User: The target is the Bacillota sporulation protein YqfC, or possibly one domain of it: MPRVQNIKKQFARFMDLPSEAVMNTAEVRVVGHMEVTITNHRGLVEYTTTVVRVNSPQGTIVVSGKGLFIEYLSHDELKLGGKIAGIDLQ

The starting design is a 69-residue minibinder: MSKFERIKKRLEEKGIEVIEIEKEQTPEEVQKLMKIVQKNKKDAVILSPNIRAPLSSEKIKEVVREELQ

Here is the predicted structure of the unmutated complex.
Amino acid sequence: MPRVQNIKKQFARFMDLPSEAVMNTAEVRVVGHMEVTITNHRGLVEYTTTVVRVNSPQGTIVVSGKGLFIEYLSHDELKLGGKIAGIDLQ
Amino acid sequence: MSKFERIKKRLEEKGIEVIEIEKEQTPEEVQKLMKIVQKNKKDAVILSPNIRAPLSSEKIKEVVREELQ
């Protein structure tokens, strides 16, 4: 019999759903040039009004811009406002 | 009472610790607050008065959406 983990992995591929990677993968959403939401982050490394650096399971996410401020911060989600200039995945 | 204060009060009534942060934020302040939030996980959040919906947490999202309509 296949293990439960193997069944979930096969099902995710059929449904175009990420497997367990979604549960351990950071997501970045950008709304216009004014808002960035990062989910499943591993902590804030650096914050300034021009650069925000966040760890993720896949590497560091760097948001650059002007007047960046934190709208919302929890243990696994970050929401930034301001003028977004770029996002670099390191 | 402002919209932010109503949001804060309602979240606290639900057992969520709310830490208010102003729009002008320093790196040191943010790092301290981040450590607090990570330590408390689901029961602590940092909110700015300029927050916009939507948010990922259903509990927080519901309160914020109702107050920011």

How does it sit on the target?

Advisor: The structures and outcomes here all come from computation, with no affinities measured. The binder's second strand pairs with a target strand, making backbone hydrogen bonds to Glu71 and Leu73. Its second helix and the preceding loop cover a largely nonpolar target patch including Leu44, Tyr47, Phe69 and Ile70. Other binder loops reach the target's Glu35, His75 and Glu77.

User: Each mutation is on the binder, judged against the incumbent, the best design so far. Loop residue Leu55 rests on the target's Tyr72 and Lys79. Is leucine 55 to lysine a predicted improvement?

Advisor: No, predicted binding is neither better nor worse, so the starting design stays. Lys55 finds no lasting contact, suggesting that the leucine's packing adds little here.

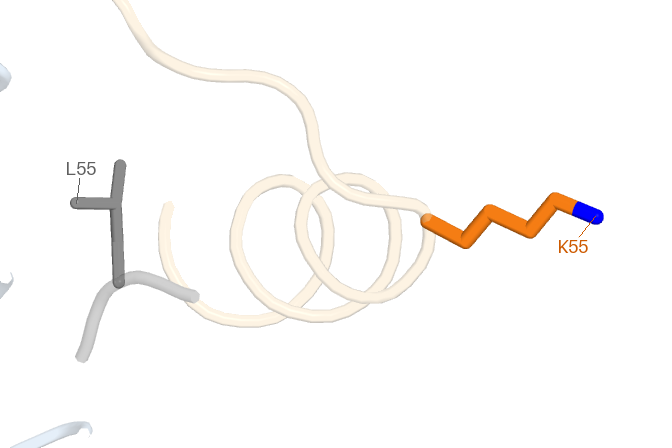
Leucine 55 to lysine, with the old binder overlaid on the new pose, the old side chain gray and the new orange; target residues, blue in close-ups, are too distant to appear. Each close-up shows one of several predicted models, with close polar atoms joined by dashes; the text follows the consensus of the predictions, so the two can differ.

User: Lys41, in a loop, lies against the target's His75 and hydrogen-bonds to it through the backbone, while loop residue Ile51 grazes the target's Glu71. Say whether lysine 41 to leucine with isoleucine 51 to glycine should hurt or help.

Advisor: The pair hurts predicted binding and is discarded. The mutant cannot be placed with confidence. Glycine may loosen its loop, but either mutation could be responsible.

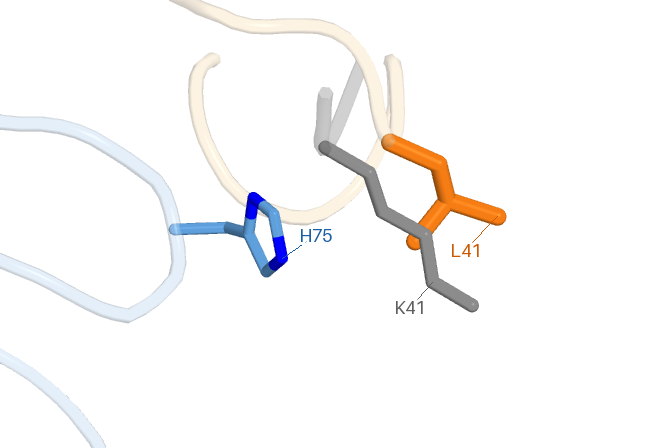
Lysine 41 to leucine, beside the target's His75.

User: Loop residue Ser57 just brushes the target's Glu77. Is the target expected to be bound less tightly after serine 57 to aspartate?

Advisor: No, more tightly in the prediction, making this the incumbent. Asp57 also only brushes Glu77, so the contacts don't explain the gain.

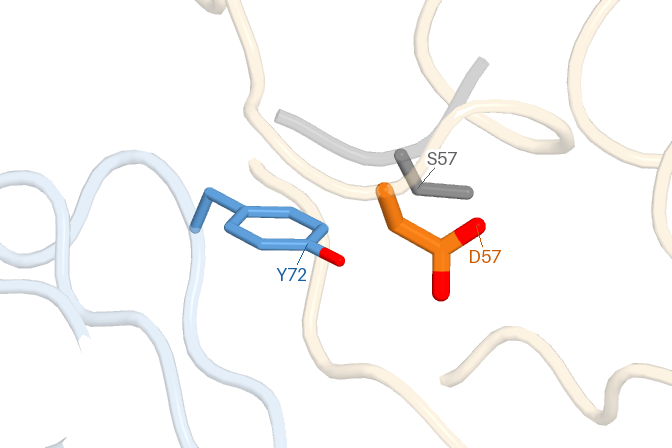
Serine 57 to aspartate, with the target's Tyr72.

User: Gln25, in the loop before the second helix, packs against the target's Tyr47, Phe69 and Ile70 and hydrogen-bonds to Ile70's backbone. Would you keep or drop glutamine 25 to asparagine?

Advisor: Drop it; predicted binding suffers, and no reliable pose emerges. Asparagine has the same amide on a chain one carbon shorter, which probably cannot both cover the patch and reach the backbone.

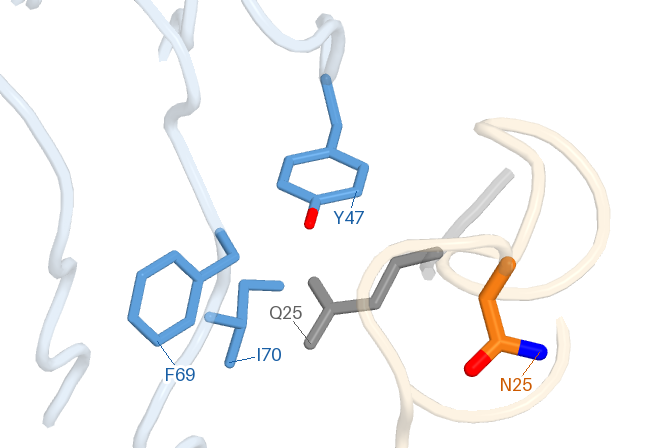
Glutamine 25 to asparagine, near the target's Tyr47, Phe69 and Ile70.

User: Pro27, in the second helix, touches the target's Tyr47, and loop residue Arg52 forms a salt bridge with the target's Glu35. Does proline 27 to leucine with arginine 52 to proline improve modelled binding?

Advisor: No, it is a predicted regression, with an uncertain pose. Proline cannot form that salt bridge, and leucine may start the helix less well, but the two effects aren't separated.

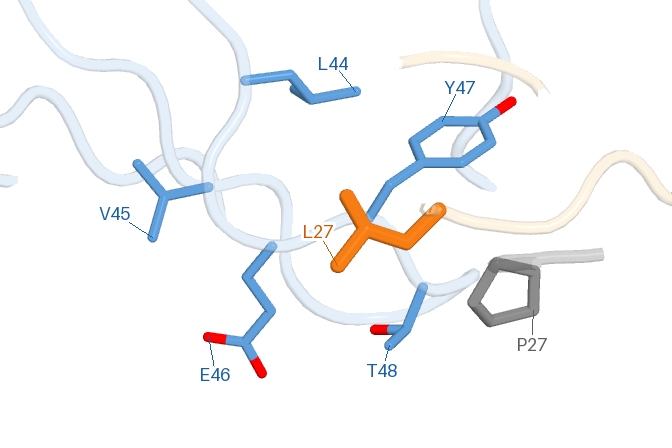
Proline 27 to leucine, alongside target residues Leu44 through Thr48.

User: Gln25 has its packing and hydrogen bond, and Leu55 lies on the target's Tyr72. Should glutamine 25 to leucine plus leucine 55 to aspartate help or hurt?

Advisor: They hurt predicted binding badly, leaving no trustworthy pose. Leucine lacks the hydrogen-bonding amide, and aspartate adds negative charge near an acidic stretch of the target. Either could contribute.

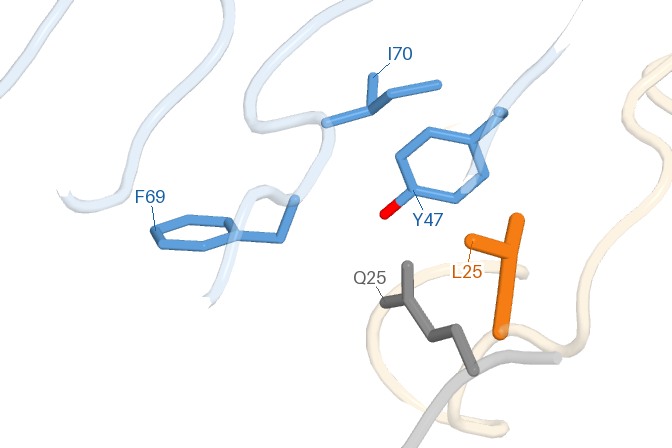
Glutamine 25 to leucine, near the target's Tyr47, Phe69 and Ile70.

User: Lys41 meets the target's His75, and Ser48, just past the second strand, touches the target's Glu71 and pairs with its backbone. Is looser binding predicted after lysine 41 to proline and serine 48 to threonine?

Advisor: No, much tighter binding is predicted, and both enter the incumbent. Pro41 preserves the His75 contacts. Thr48 keeps the pairing, adds a hydrogen bond to Glu71's backbone and packs against the target's Phe69, as does the binder's Lys23. Proline may stiffen its loop, and branched threonine suits an extended backbone, though their shares are unknown.

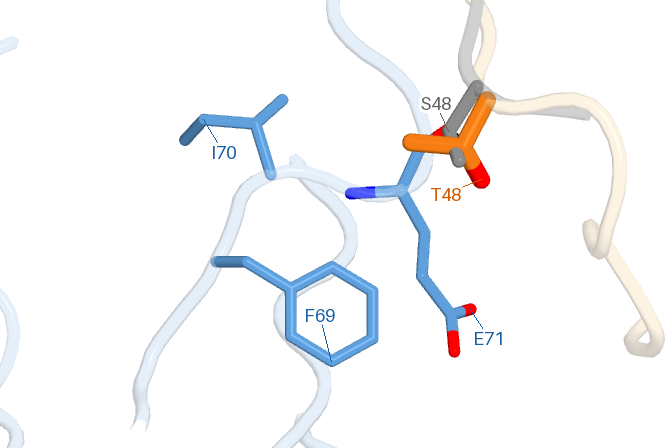
Serine 48 to threonine, with the target's Phe69, Ile70 and Glu71.

User: Val30, in the second helix, sits against the target's Tyr47 and Ile70. Keep or drop valine 30 to lysine?

Advisor: Drop it; predicted binding suffers greatly, and the binder's placement becomes doubtful. A long, charged side chain probably fits poorly against this nonpolar patch.

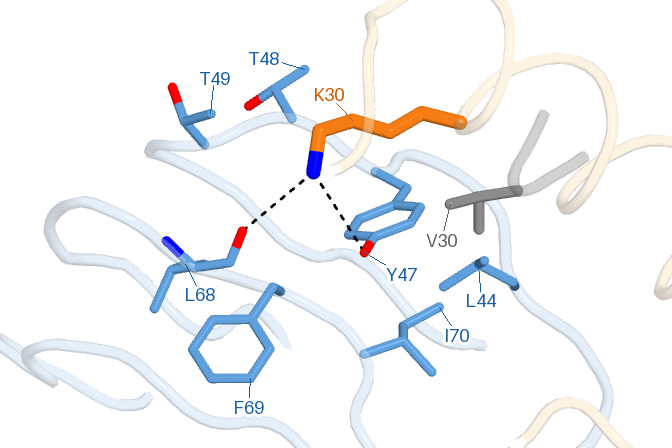
Valine 30 to lysine, among target residues including Leu44, Tyr47 and Ile70.

User: Ile21, in the first strand, grazes the target's Ile70. Loop residue Ser56 hydrogen-bonds to the target's Glu77 by both backbone and side chain. Is isoleucine 21 to asparagine with serine 56 to isoleucine an expected improvement?

Advisor: No, a large predicted regression. Neither new residue holds a steady contact, and the pose shifts. The binder's Lys3 forms salt bridges with the target's Glu35 and Glu71, while its Lys23, Pro27 and Val45 lose their packing. Removing serine's hydroxyl may release Glu77, though asparagine could also unsettle the binder's fold.

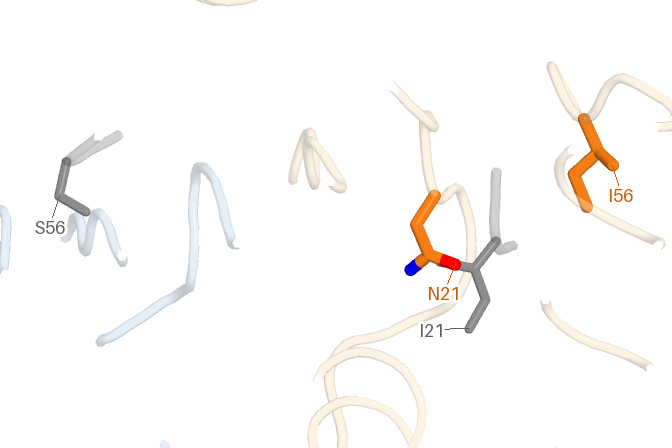
Serine 56 to isoleucine and isoleucine 21 to asparagine, with the old binder overlaid on the new pose and no target residue near enough to draw.

User: Gln25 still reaches the target's Tyr47, Phe69 and Ile70, and Leu47, in the second strand, rests on the target's Tyr72. Say whether glutamine 25 to methionine with leucine 47 to methionine should hurt or help.

Advisor: It hurts, in the prediction. Met47 still covers Tyr72, but Met25 merely skims Tyr47 and loses the hydrogen bond. The binder's Ile21 and Lys23 gain contacts while Pro27 loses one. The missing amide seems the likelier cause, though it isn't isolated.

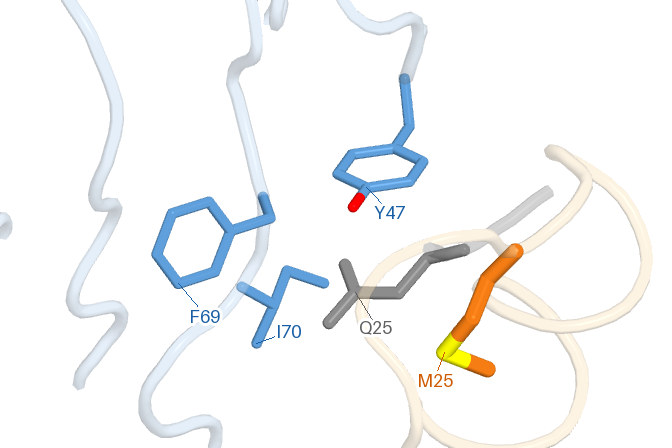
Glutamine 25 to methionine, near the target's Tyr47, Phe69 and Ile70.

User: Back to Val30, against the target's Tyr47 and Ile70. Is the target predicted to be held less tightly after valine 30 to glutamate?

Advisor: Yes, far less tightly, with no dependable pose in the prediction. Both charges fare badly, so the site probably needs something compact and nonpolar.

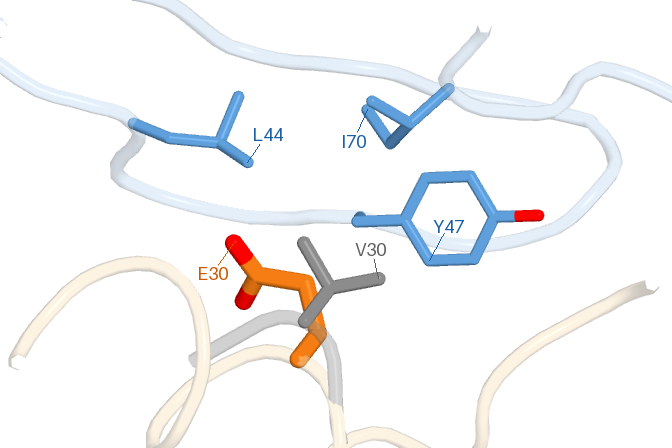
Valine 30 to glutamate, overlaid on the earlier design's pose beside the target's Leu44, Tyr47 and Ile70.

User: Pro41 packs against and hydrogen-bonds to the target's His75, and Ile60, in the third helix, leans on the target's Tyr72. Would you keep proline 41 to serine with isoleucine 60 to alanine?

Advisor: Drop it; predicted binding falls sharply and the pose is unresolved. Serine may free the loop and alanine may uncover Tyr72, but this mutant cannot apportion the loss.

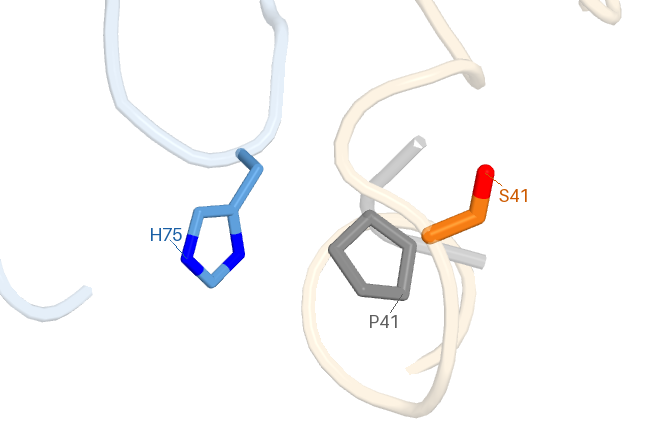
Proline 41 to serine, beside the target's His75.

User: Loop residue Lys23 lies on the target's Phe69, and Gln31, in the second helix, lightly touches the target's Leu44 and Val45. Does lysine 23 to asparagine with glutamine 31 to isoleucine improve computed binding?

Advisor: No, it is a large predicted regression, without a convincing pose. Asparagine offers less hydrocarbon to lay on the ring, and isoleucine's side chain cannot hydrogen-bond. Either might matter.

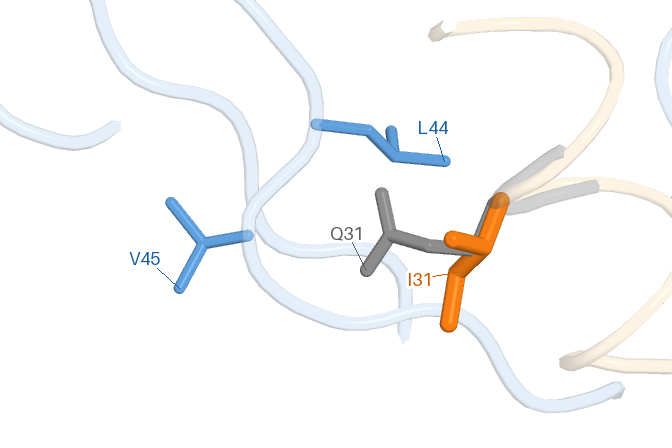
Glutamine 31 to isoleucine, near the target's Leu44 and Val45.

User: Leu33, in the second helix, grazes the target's Leu73, and Leu55 rests on the target's Tyr72 and Lys79. Should leucine 33 to tyrosine with leucine 55 to lysine hurt or help?

Advisor: They help predicted binding greatly, and both join the incumbent. Tyr33 still only grazes Leu73. Lys55 packs against the target's Thr39 and makes a backbone hydrogen bond to Glu77, despite approaching the like-charged Arg29. The binder's Asp57 now packs against Tyr72 and hydrogen-bonds to it and Ser74, while Pro41 loses its hydrogen bond. Lys55 alone was neutral in the starting design, so the gain may depend on Tyr33 or the mutations kept since.

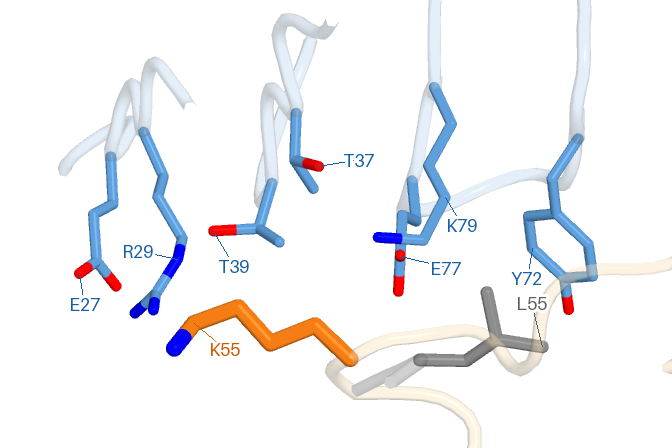
Leucine 55 to lysine, among target residues including Arg29, Thr39, Tyr72 and Glu77.

User: Pro41 now simply packs against the target's His75. Is weaker binding expected after proline 41 to alanine?

Advisor: Yes, predicted binding is much weaker. Ala41 still touches His75, so the contacts don't account for it. Proline's restraint on the backbone may be what counts, which would also fit the leucine and serine mutants.

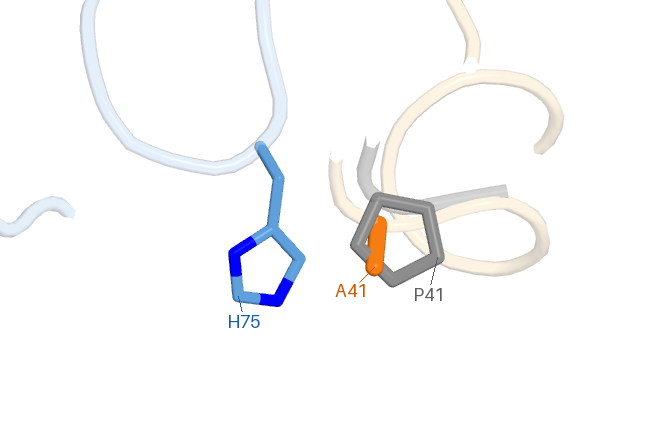
Proline 41 to alanine, beside the target's His75.

User: Gln25 retains its packing and its bond to the target's Ile70. Asp57 hydrogen-bonds to the target's Tyr72 and Ser74, close to the like-charged Asp76 and Glu77. Keep or drop glutamine 25 to proline with aspartate 57 to asparagine?

Advisor: Drop it; predicted binding suffers heavily. Pro25 touches only Tyr47, and Asn57 hardly meets Tyr72. The binder's Pro41 regains its hydrogen bond, but Lys23 leaves Phe69 and Gln31 loses a bond to the target's Val45 backbone. Any relief of charge repulsion seems outweighed by contacts lost at both sites.

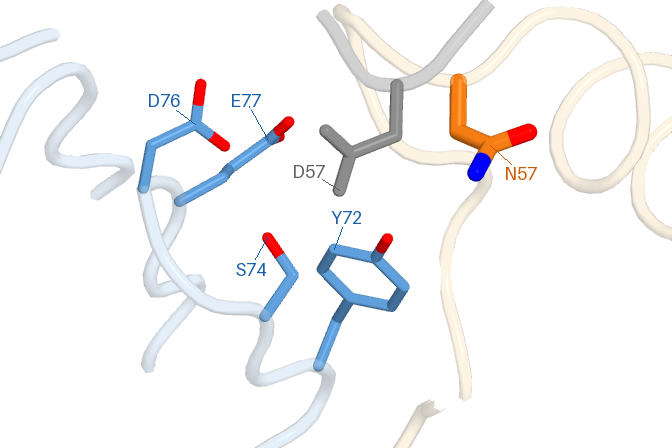
Aspartate 57 to asparagine, with the target's Tyr72, Ser74, Asp76 and Glu77.

User: Which design comes out best overall?

Advisor: The one carrying Tyr33, Pro41, Thr48, Lys55 and Asp57: MSKFERIKKRLEEKGIEVIEIEKEQTPEEVQKYMKIVQKNPKDAVILTPNIRAPKSDEKIKEVVREELQ

It is predicted to bind far better than the start, with a confident interface. Its strand pairing has shifted: the binder's Val45 and Leu47 now bond to the target's Leu73 and Glu71, replacing Ile46 and residue 48.

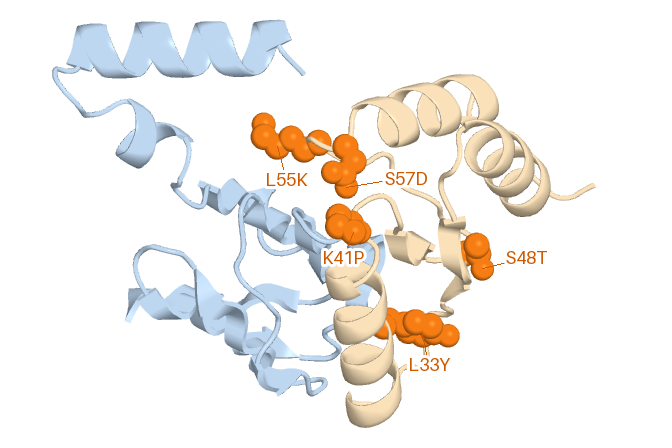
The final complex, with the target pale blue, the binder pale orange and side chains differing from the start as orange spheres.

User: What does this target want from a binder?

Advisor: The predictions favor a strand paired with the target's Glu71 to Leu73, with nonpolar binder residues such as Ile46 and Ile60 covering Tyr72. At the patch around the target's Tyr47 and Ile70, they favor compact, nonpolar Val30 and Gln25, whose amide reaches the backbone. Beside the target's His75, they favor rigid Pro41.

With less certainty about individual roles, they support small hydrogen-bonding side chains at binder positions 56 and 57, Arg52 opposite the target's Glu35, Lys23 across Phe69 and Met34 against Leu44 and Leu73. Thr48, Tyr33 and Lys55 are supported only in combinations. The predictions argue against charge at binder position 30, shortening Gln25 or removing its amide, and replacing Pro41.